The binder covers a surface made mostly of loops, with a short stretch of helix at one end and a mix of greasy and polar side chains. It belongs to an animal protein, described as a U2A'/phosphoprotein 32 family A C-terminal domain-containing protein, and the sequence shown may be just one domain of it.

Target: MARITEELIRRRSEHNNLEITTLEEISLHQQDIEKIEHLDKWCRNLKILYLQSNLIPKIENVGRLKYLEYLNLALNNITKVENLSGCESLQKLDFTVNFIGDLLSVESLKVNEHLKEM

Starting design, a 67-residue minibinder: MSEEVRRLLEAYVKIQPAGLIELKAMRQYAKETGDEEAWRAYEDFKEALVEFMKDLGREILRLEAAS

A model of the two together, with the target as the first chain:
């Protein structure tokens, strides 16, 4: 069970000498991550976020990622599609194979006007 | 909500956890044995499960939007 830390972000992005606030893409797949956190504060310019194959139970803490275009949450433990209205640029969302109990909860995605693929 | 959509939603909700449980068991076995055929079976099942669930979810959403 792991948490997102600045060290993990720098290791996965080789951003050791740059401000992580400039980061546009990061792969955090298969890191046993249990919670989405810090990215909407530390990495506000993200466009592409890979989080597949982790242990995430809830979509949260992504509302300030206004430039995020692609979010991969496949193969996690998520129960509801929610909290994505702040991702105003979102074009592609993958939540394939999770624990979605109410697939129709994707109604929350109506406000994501640019979403073209799920 | 149509009866067709209800039946598909039931399948969707039940298959996901069953598939994830089986996938985790296959991965554990492949790790413990180091068997290359077990790793291949794991990757094949993972790919098939993802593809199947993606197709099923898209069809459910298509049918609900059309009604």
């Amino acid at each position: 069970m792991a948490r997102i830390t600045e060290e993990l972000i720098r290791r996965r992005s080789e951003h050791n000498n740059l401000e992580i606030t400039t980061l546009e893409e990061i792969s955090l797949h298969q890191q046993d991550i249990e919670k989405i956190e810090h990215l909407d504060k530390w990495c506000r310019n993200l466009k592409i976020l890979y989080l597949q194959s982790n242990l995430i139970p809830k979509i949260e803490n992504v509302g300030r990622l206004k430039y995020l275009e692609y979010l991969n949450l496949a193969l996690n433990n998520i129960t509801k599609v929610e909290n994505l209205s702040g991702c105003e640029s979102l074009q592609k969302l993958d939540f394939t194979v999770n624990f979605i109990g109410d697939l129709l909860s994707v109604e929350s995605l109506k406000v994501n006007e640019h979403l073209k693929e799920m | 909500m149509s009866e067709e959509v209800r039946r598909l939603l039931e399948a969707y909700v039940k298959i996901q956890p069953a598939g994830l449980i089986e996938l985790k068991a296959m991965r554990q076995y492949a790790k413990e044995t180091g068997d290359e055929e077990a790793w291949r079976a794991y990757e094949d099942f993972k790919e098939a499960l993802v593809e199947f669930m993606k197709d099923l979810g898209r069809e459910i959403l298509r049918l609900e939007a059309a009604s």

Every structure and binding effect here comes from computation, so each is a presumably reasonable estimate that has not been measured.

Two binder helices lie against the target. The first touches target residues N98 to G101, the second touches D94 and T96, and both reach L75, V97, L103 and L104 between them. Each candidate edits the binder and is compared with the reference, the best design so far.

What is the binding consequence of L61W?

Prediction: Greatly enhanced binding. On the second helix, L61 touches target L103 and V106. Tryptophan spreads across target F95, L103, E107 and M118 and hydrogen-bonds to the backbone of L103. Its broad ring probably fills space that leucine leaves open, while its ring NH supplies a donor that leucine lacks. This candidate becomes the reference.

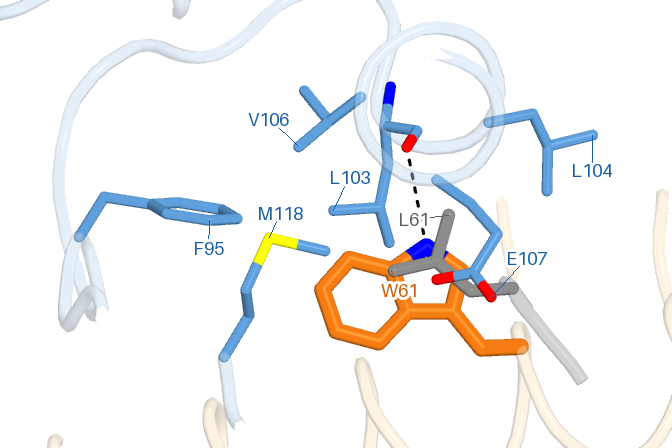
L61W beside target F95, L103, L104, V106, E107 and M118, with the old side chain gray, the new one orange and target residues blue. Only one of the repeated predictions is pictured each time, with dashes for its possible hydrogen bonds; the text counts only contacts that most of the models share.

Do L9F and R58F together improve, impair or maintain binding?

Prediction: They likely impair it severely, and no reliable bound arrangement emerges. Binder L9 rests against target L103 and L104, while R58 forms a salt bridge with target E117 and a hydrogen bond to the backbone of M118. Phenylalanine can make neither polar link and may be too bulky at position 9. Both edits are dropped.

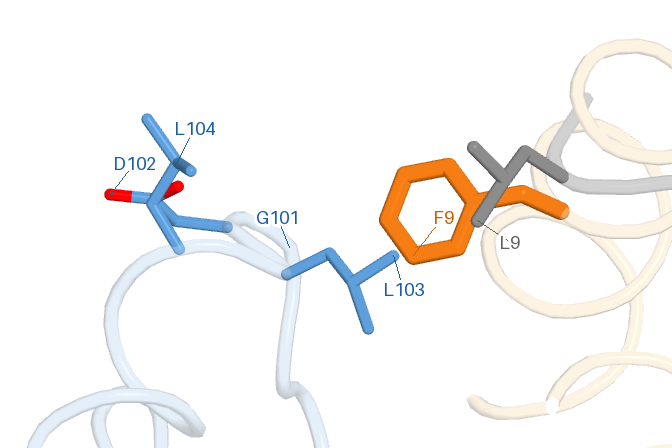
L9F near target G101, D102, L103 and L104.

How would L20Y change the interaction with the target?

Prediction: It would weaken it greatly. L20, on the first helix, nestles against target V97, N98 and F99. With tyrosine there, the binder cannot be placed with confidence, which suggests that this spot has no room for a long, rigid ring. Leucine stays.

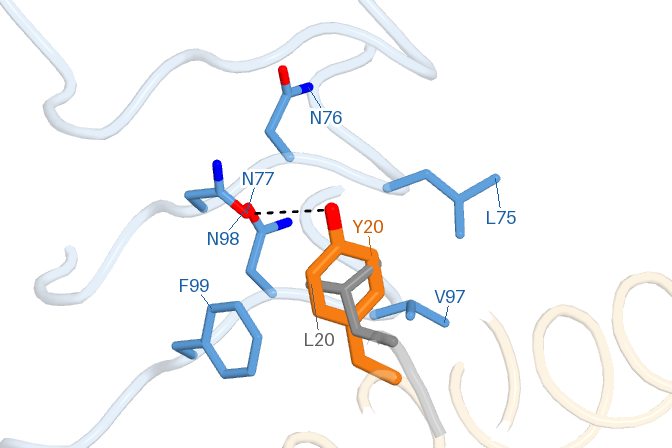
L20Y among target L75, N76, N77, V97, N98 and F99.

What do M53P and K54R mean for binding?

Prediction: Sharply reduced binding, with no dependable pose. Binder M53 touches target V97, and K54 pairs with target D94 while leaning on T96. Arginine preserves the charge, whereas proline tends to break a helix, making M53P the likelier culprit. The reference stands.

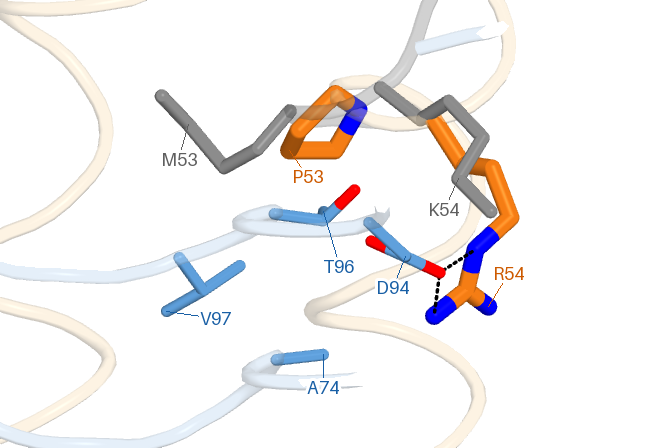
M53P and K54R facing target A74, D94, T96 and V97.

Is binding improved, impaired or maintained by Y12F with P17Y?

Prediction: It is likely much impaired. Binder Y12 touches target L103, but F12 finds no lasting partner, and Y17 meets target F99 just as proline does. Binder Q16 trades its hydrogen bond to the backbone of target I100 for one to V97, and L9 loses target L104. The first helix seems to sit differently, and neither edit is kept.

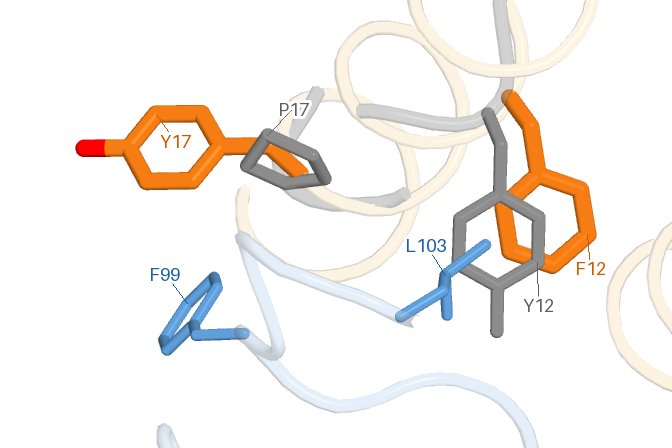
Y12F and P17Y with target F99 and L103.

How would K24R and K54R alter the interaction?

Prediction: They would strengthen it considerably. Binder K24 hydrogen-bonds to target N77; arginine keeps that bond and adds one to the backbone of target N54, plausibly because its longer side chain carries more donors. Binder R54 retains the salt bridge with target D94 but gives up T96, and binder L23 gains target L75. The new hydrogen bond is an attractive explanation, though the edits share the credit. Both enter the reference.

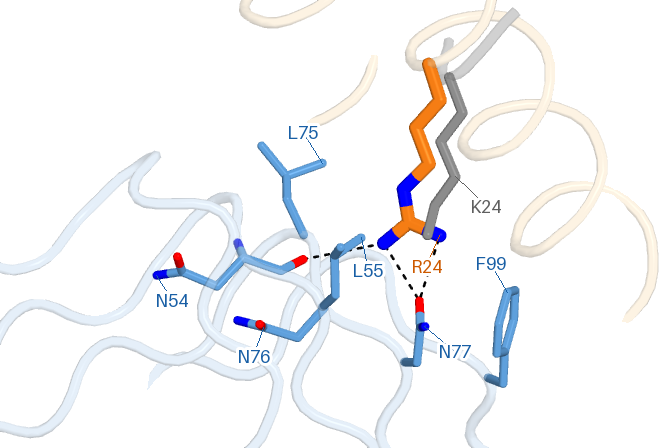
K24R beside target N54, L55, L75, N76, N77 and F99.

What follows for binding from R27E with E64Q?

Prediction: Greatly reduced binding. Binder R27 lies against target Q30, which glutamate only grazes, and Q64 lets go of the contact E64 makes with target L104. The salt bridge from binder R58 to target E117 also disappears. A negative charge near target D32 may add to the harm. The reference is unchanged.

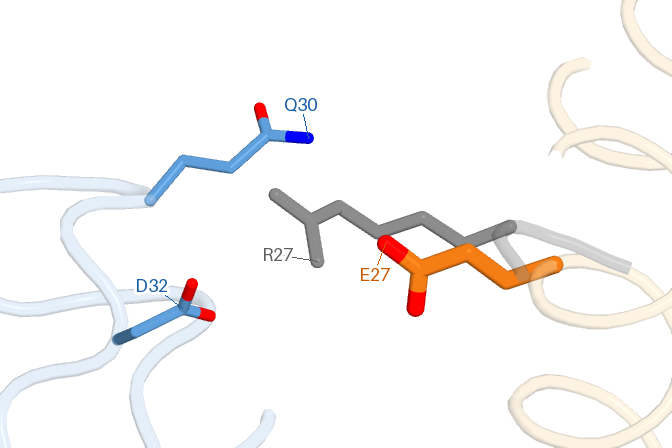
R27E near target Q30 and D32.

Does the pair M26L and M53L improve, impair or maintain binding?

Prediction: It likely impairs it badly. Binder position 26 has no steady partner with either side chain. M53 rests on target V97, whereas the shorter, branched leucine just brushes T96 and V97. Binder Y12 also loses target L103, and Q16 again swaps target I100 for V97. Lost reach at position 53 may be responsible, but neither edit is tested alone, and both are discarded.

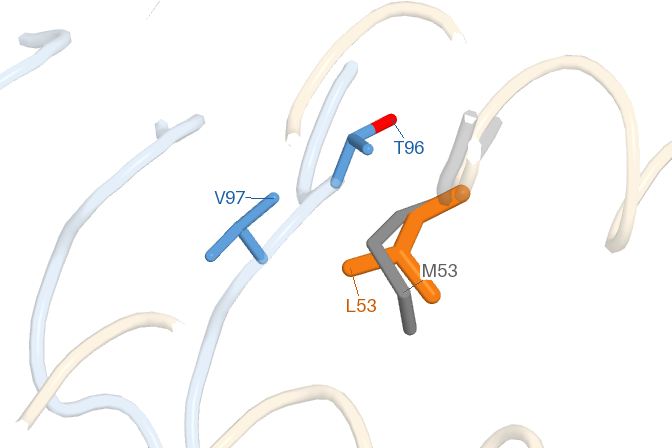
M53L opposite target T96 and V97.

How would R24L affect the interaction?

Prediction: It would weaken it drastically, leaving no trustworthy pose. Leucine cannot replace the hydrogen bonds from R24 to target N77 and the backbone of N54. Since this edit stands alone, it points to those bonds as important. Arginine stays.

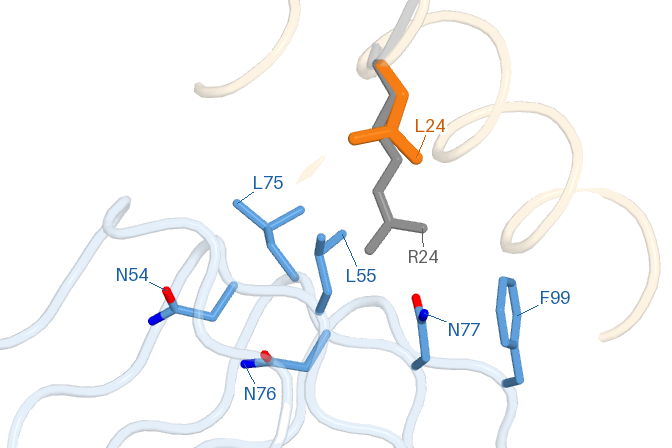
R24L, laid onto the earlier design's pose, near target N54, L55, L75, N76, N77 and F99.

What is the effect on binding of R27H and I60D?

Prediction: Much reduced binding, with the binder's position uncertain. Histidine shortens the side chain that meets target Q30. Aspartate puts a charge where binder I60 presses on target L103, and burying charge against a leucine is usually costly. Neither is carried forward.

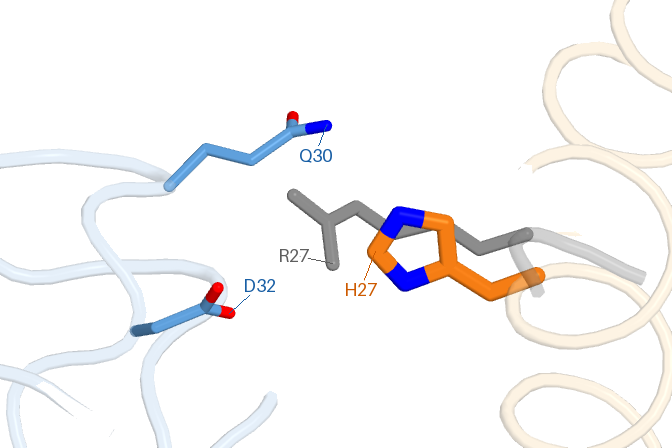
R27H beside target Q30 and D32.

Would R24H with R27A improve, impair or maintain binding?

Prediction: They would likely impair it heavily, and no convincing complex forms. Histidine is probably too short to bridge target N54 and N77 as R24 does, and alanine removes most of the side chain that touches target Q30. The reference keeps both arginines.

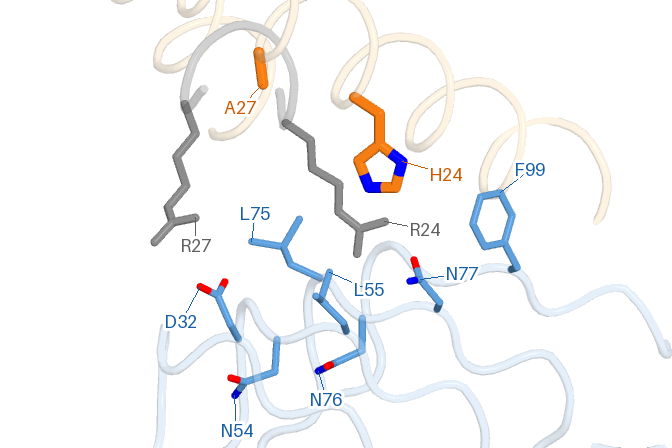
R24H and R27A with target D32, N54, L55, L75, N76, N77 and F99.

How would P17K and V50S change the interaction?

Prediction: They would weaken it greatly, with no settled pose. Binder P17 lies against target F99, and V50 against target L75 and T96. The edits turn two nonpolar contacts into a charge and a small hydroxyl group, presumably sacrificing greasy packing on both helices. Both are set aside.

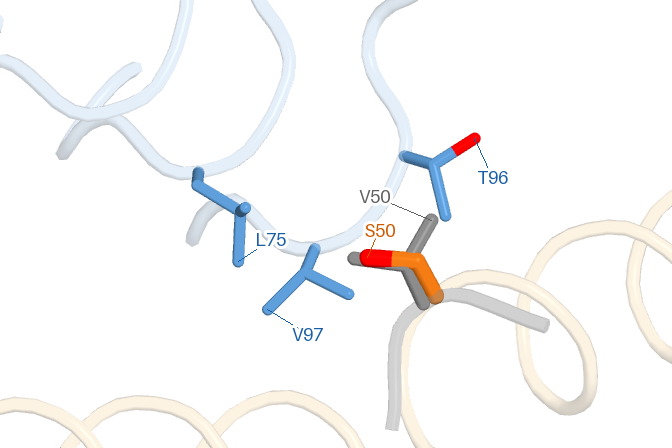
V50S near target L75, T96 and V97.

What does R24N do to binding?

Prediction: Strongly reduced binding, again without a reliable placement. Asparagine can donate hydrogen bonds, but it is neutral and far shorter than the arginine that reaches target N54 and N77. Polarity alone seems insufficient, and R24 remains.

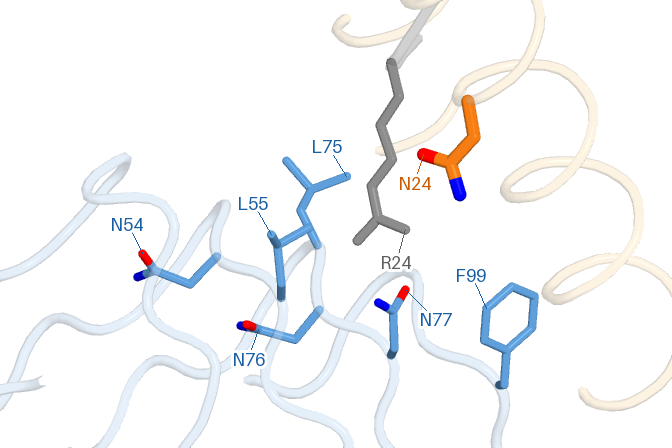
R24N facing target N54, L55, L75, N76, N77 and F99.

Do R24Q and M53F improve, impair or maintain binding?

Prediction: They likely impair it greatly. Glutamine keeps the bond to target N77 but misses the backbone of N54, while F53 touches target V97 as methionine does. Binder K31 gains a salt bridge with target D32, yet Y12 loses target L103 and Q16 shifts from target I100 to V97. Either edit could be behind this rearrangement, and the reference holds.

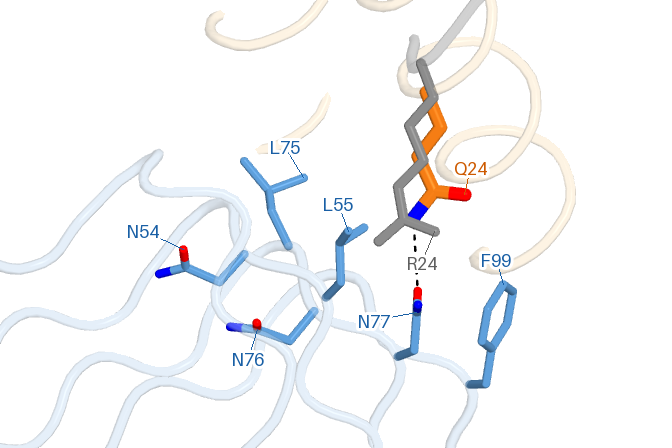
R24Q beside target N54, L55, L75, N76, N77 and F99.

How would L9M with R24D affect the interaction?

Prediction: They would weaken it severely, and no credible pose results. Methionine keeps a greasy side chain where L9 meets target L103 and L104. Aspartate reverses the charge of R24 and cannot donate to the backbone of target N54, so it is the stronger suspect. Neither edit is adopted.

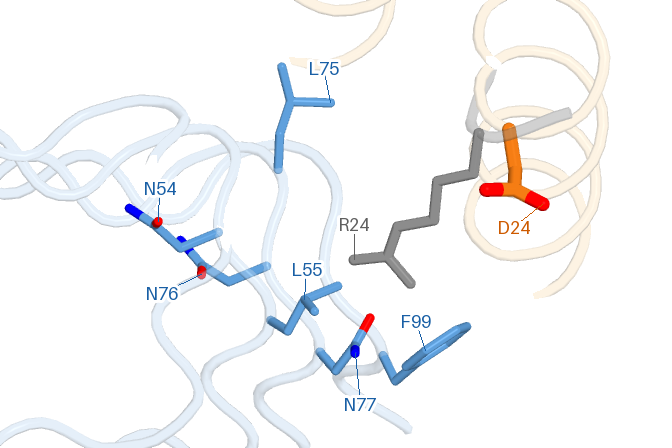
R24D near target N54, L55, L75, N76, N77 and F99.

What is the binding consequence of Q16K and L20A?

Prediction: Greatly reduced binding, with the pose in doubt. Binder Q16 hydrogen-bonds to the backbone of target N98 and I100, using an amide that can both donate and accept; lysine only donates. Alanine probably leaves a gap where L20 now meets target L75, V97 and F99. The reference stays as it is.

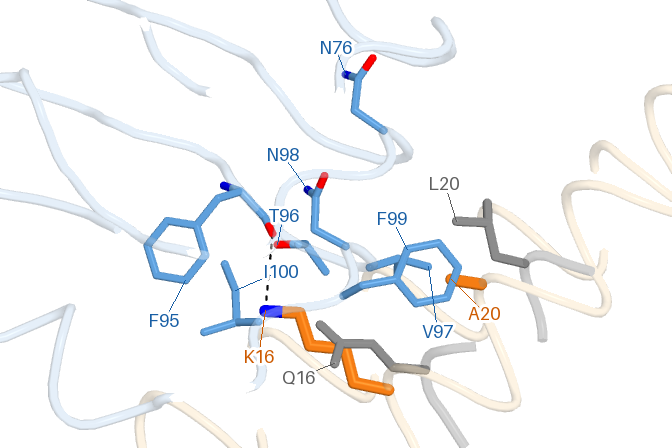
Q16K and L20A against target N76, F95, T96, V97, N98, F99 and I100.

Do W39N and V50L improve, impair or maintain binding?

Prediction: They likely improve it. Binder position 39 makes no steady target contact before or after. L50 touches target L75 and T96, as valine does, and W61 regains a contact with target E107. Leucine may fill the space better and suits a helix more than valine, but the contacts do not clearly explain the gain or say which edit earns it. This candidate becomes the reference.

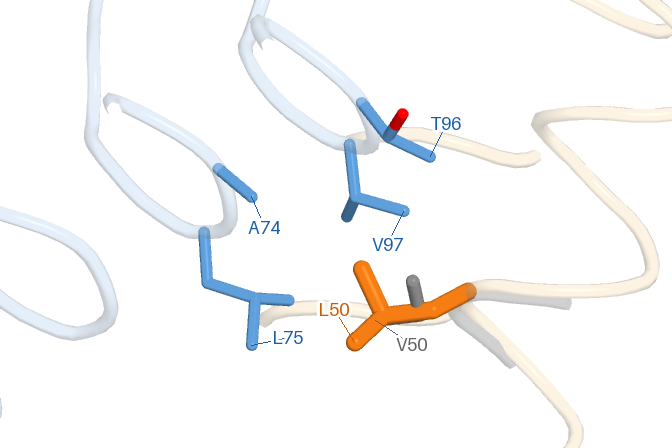
V50L beside target A74, L75, T96 and V97.

That reference is the best design overall, carrying K24R, W39N, V50L, K54R and L61W. Its interface is modelled with confidence, and it is predicted to bind far better than the starting design.

Final design: MSEEVRRLLEAYVKIQPAGLIELRAMRQYAKETGDEEANRAYEDFKEALLEFMRDLGREIWRLEAAS

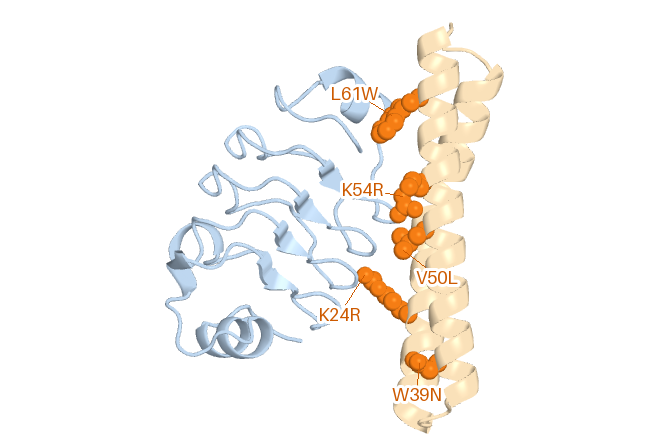
The final complex, with the target pale blue, the binder pale orange and side chains that differ from the start as orange spheres.

What, then, does this target want from a binder? The predictions favor tryptophan at position 61, covering target F95, L103, V106 and M118, with L9, Y12 and I60 gathered around target L103. Across target L75, T96, V97 and F99, they favor nonpolar side chains of moderate size: P17, L20, L50 and M53. The favored polar anchors are Q16 on the backbone of target N98 and I100, a long, positive donor at 24 for target N54 and N77, and arginines at 27, 54 and 58 for target D32, D94 and the backbone of M118.

The clearest things to avoid, each tested alone, are tyrosine at 20 and leucine or asparagine at 24. Paired edits also warn, less firmly, against proline within the second helix, acids at 24 or 27, and polar side chains at the greasy contacts.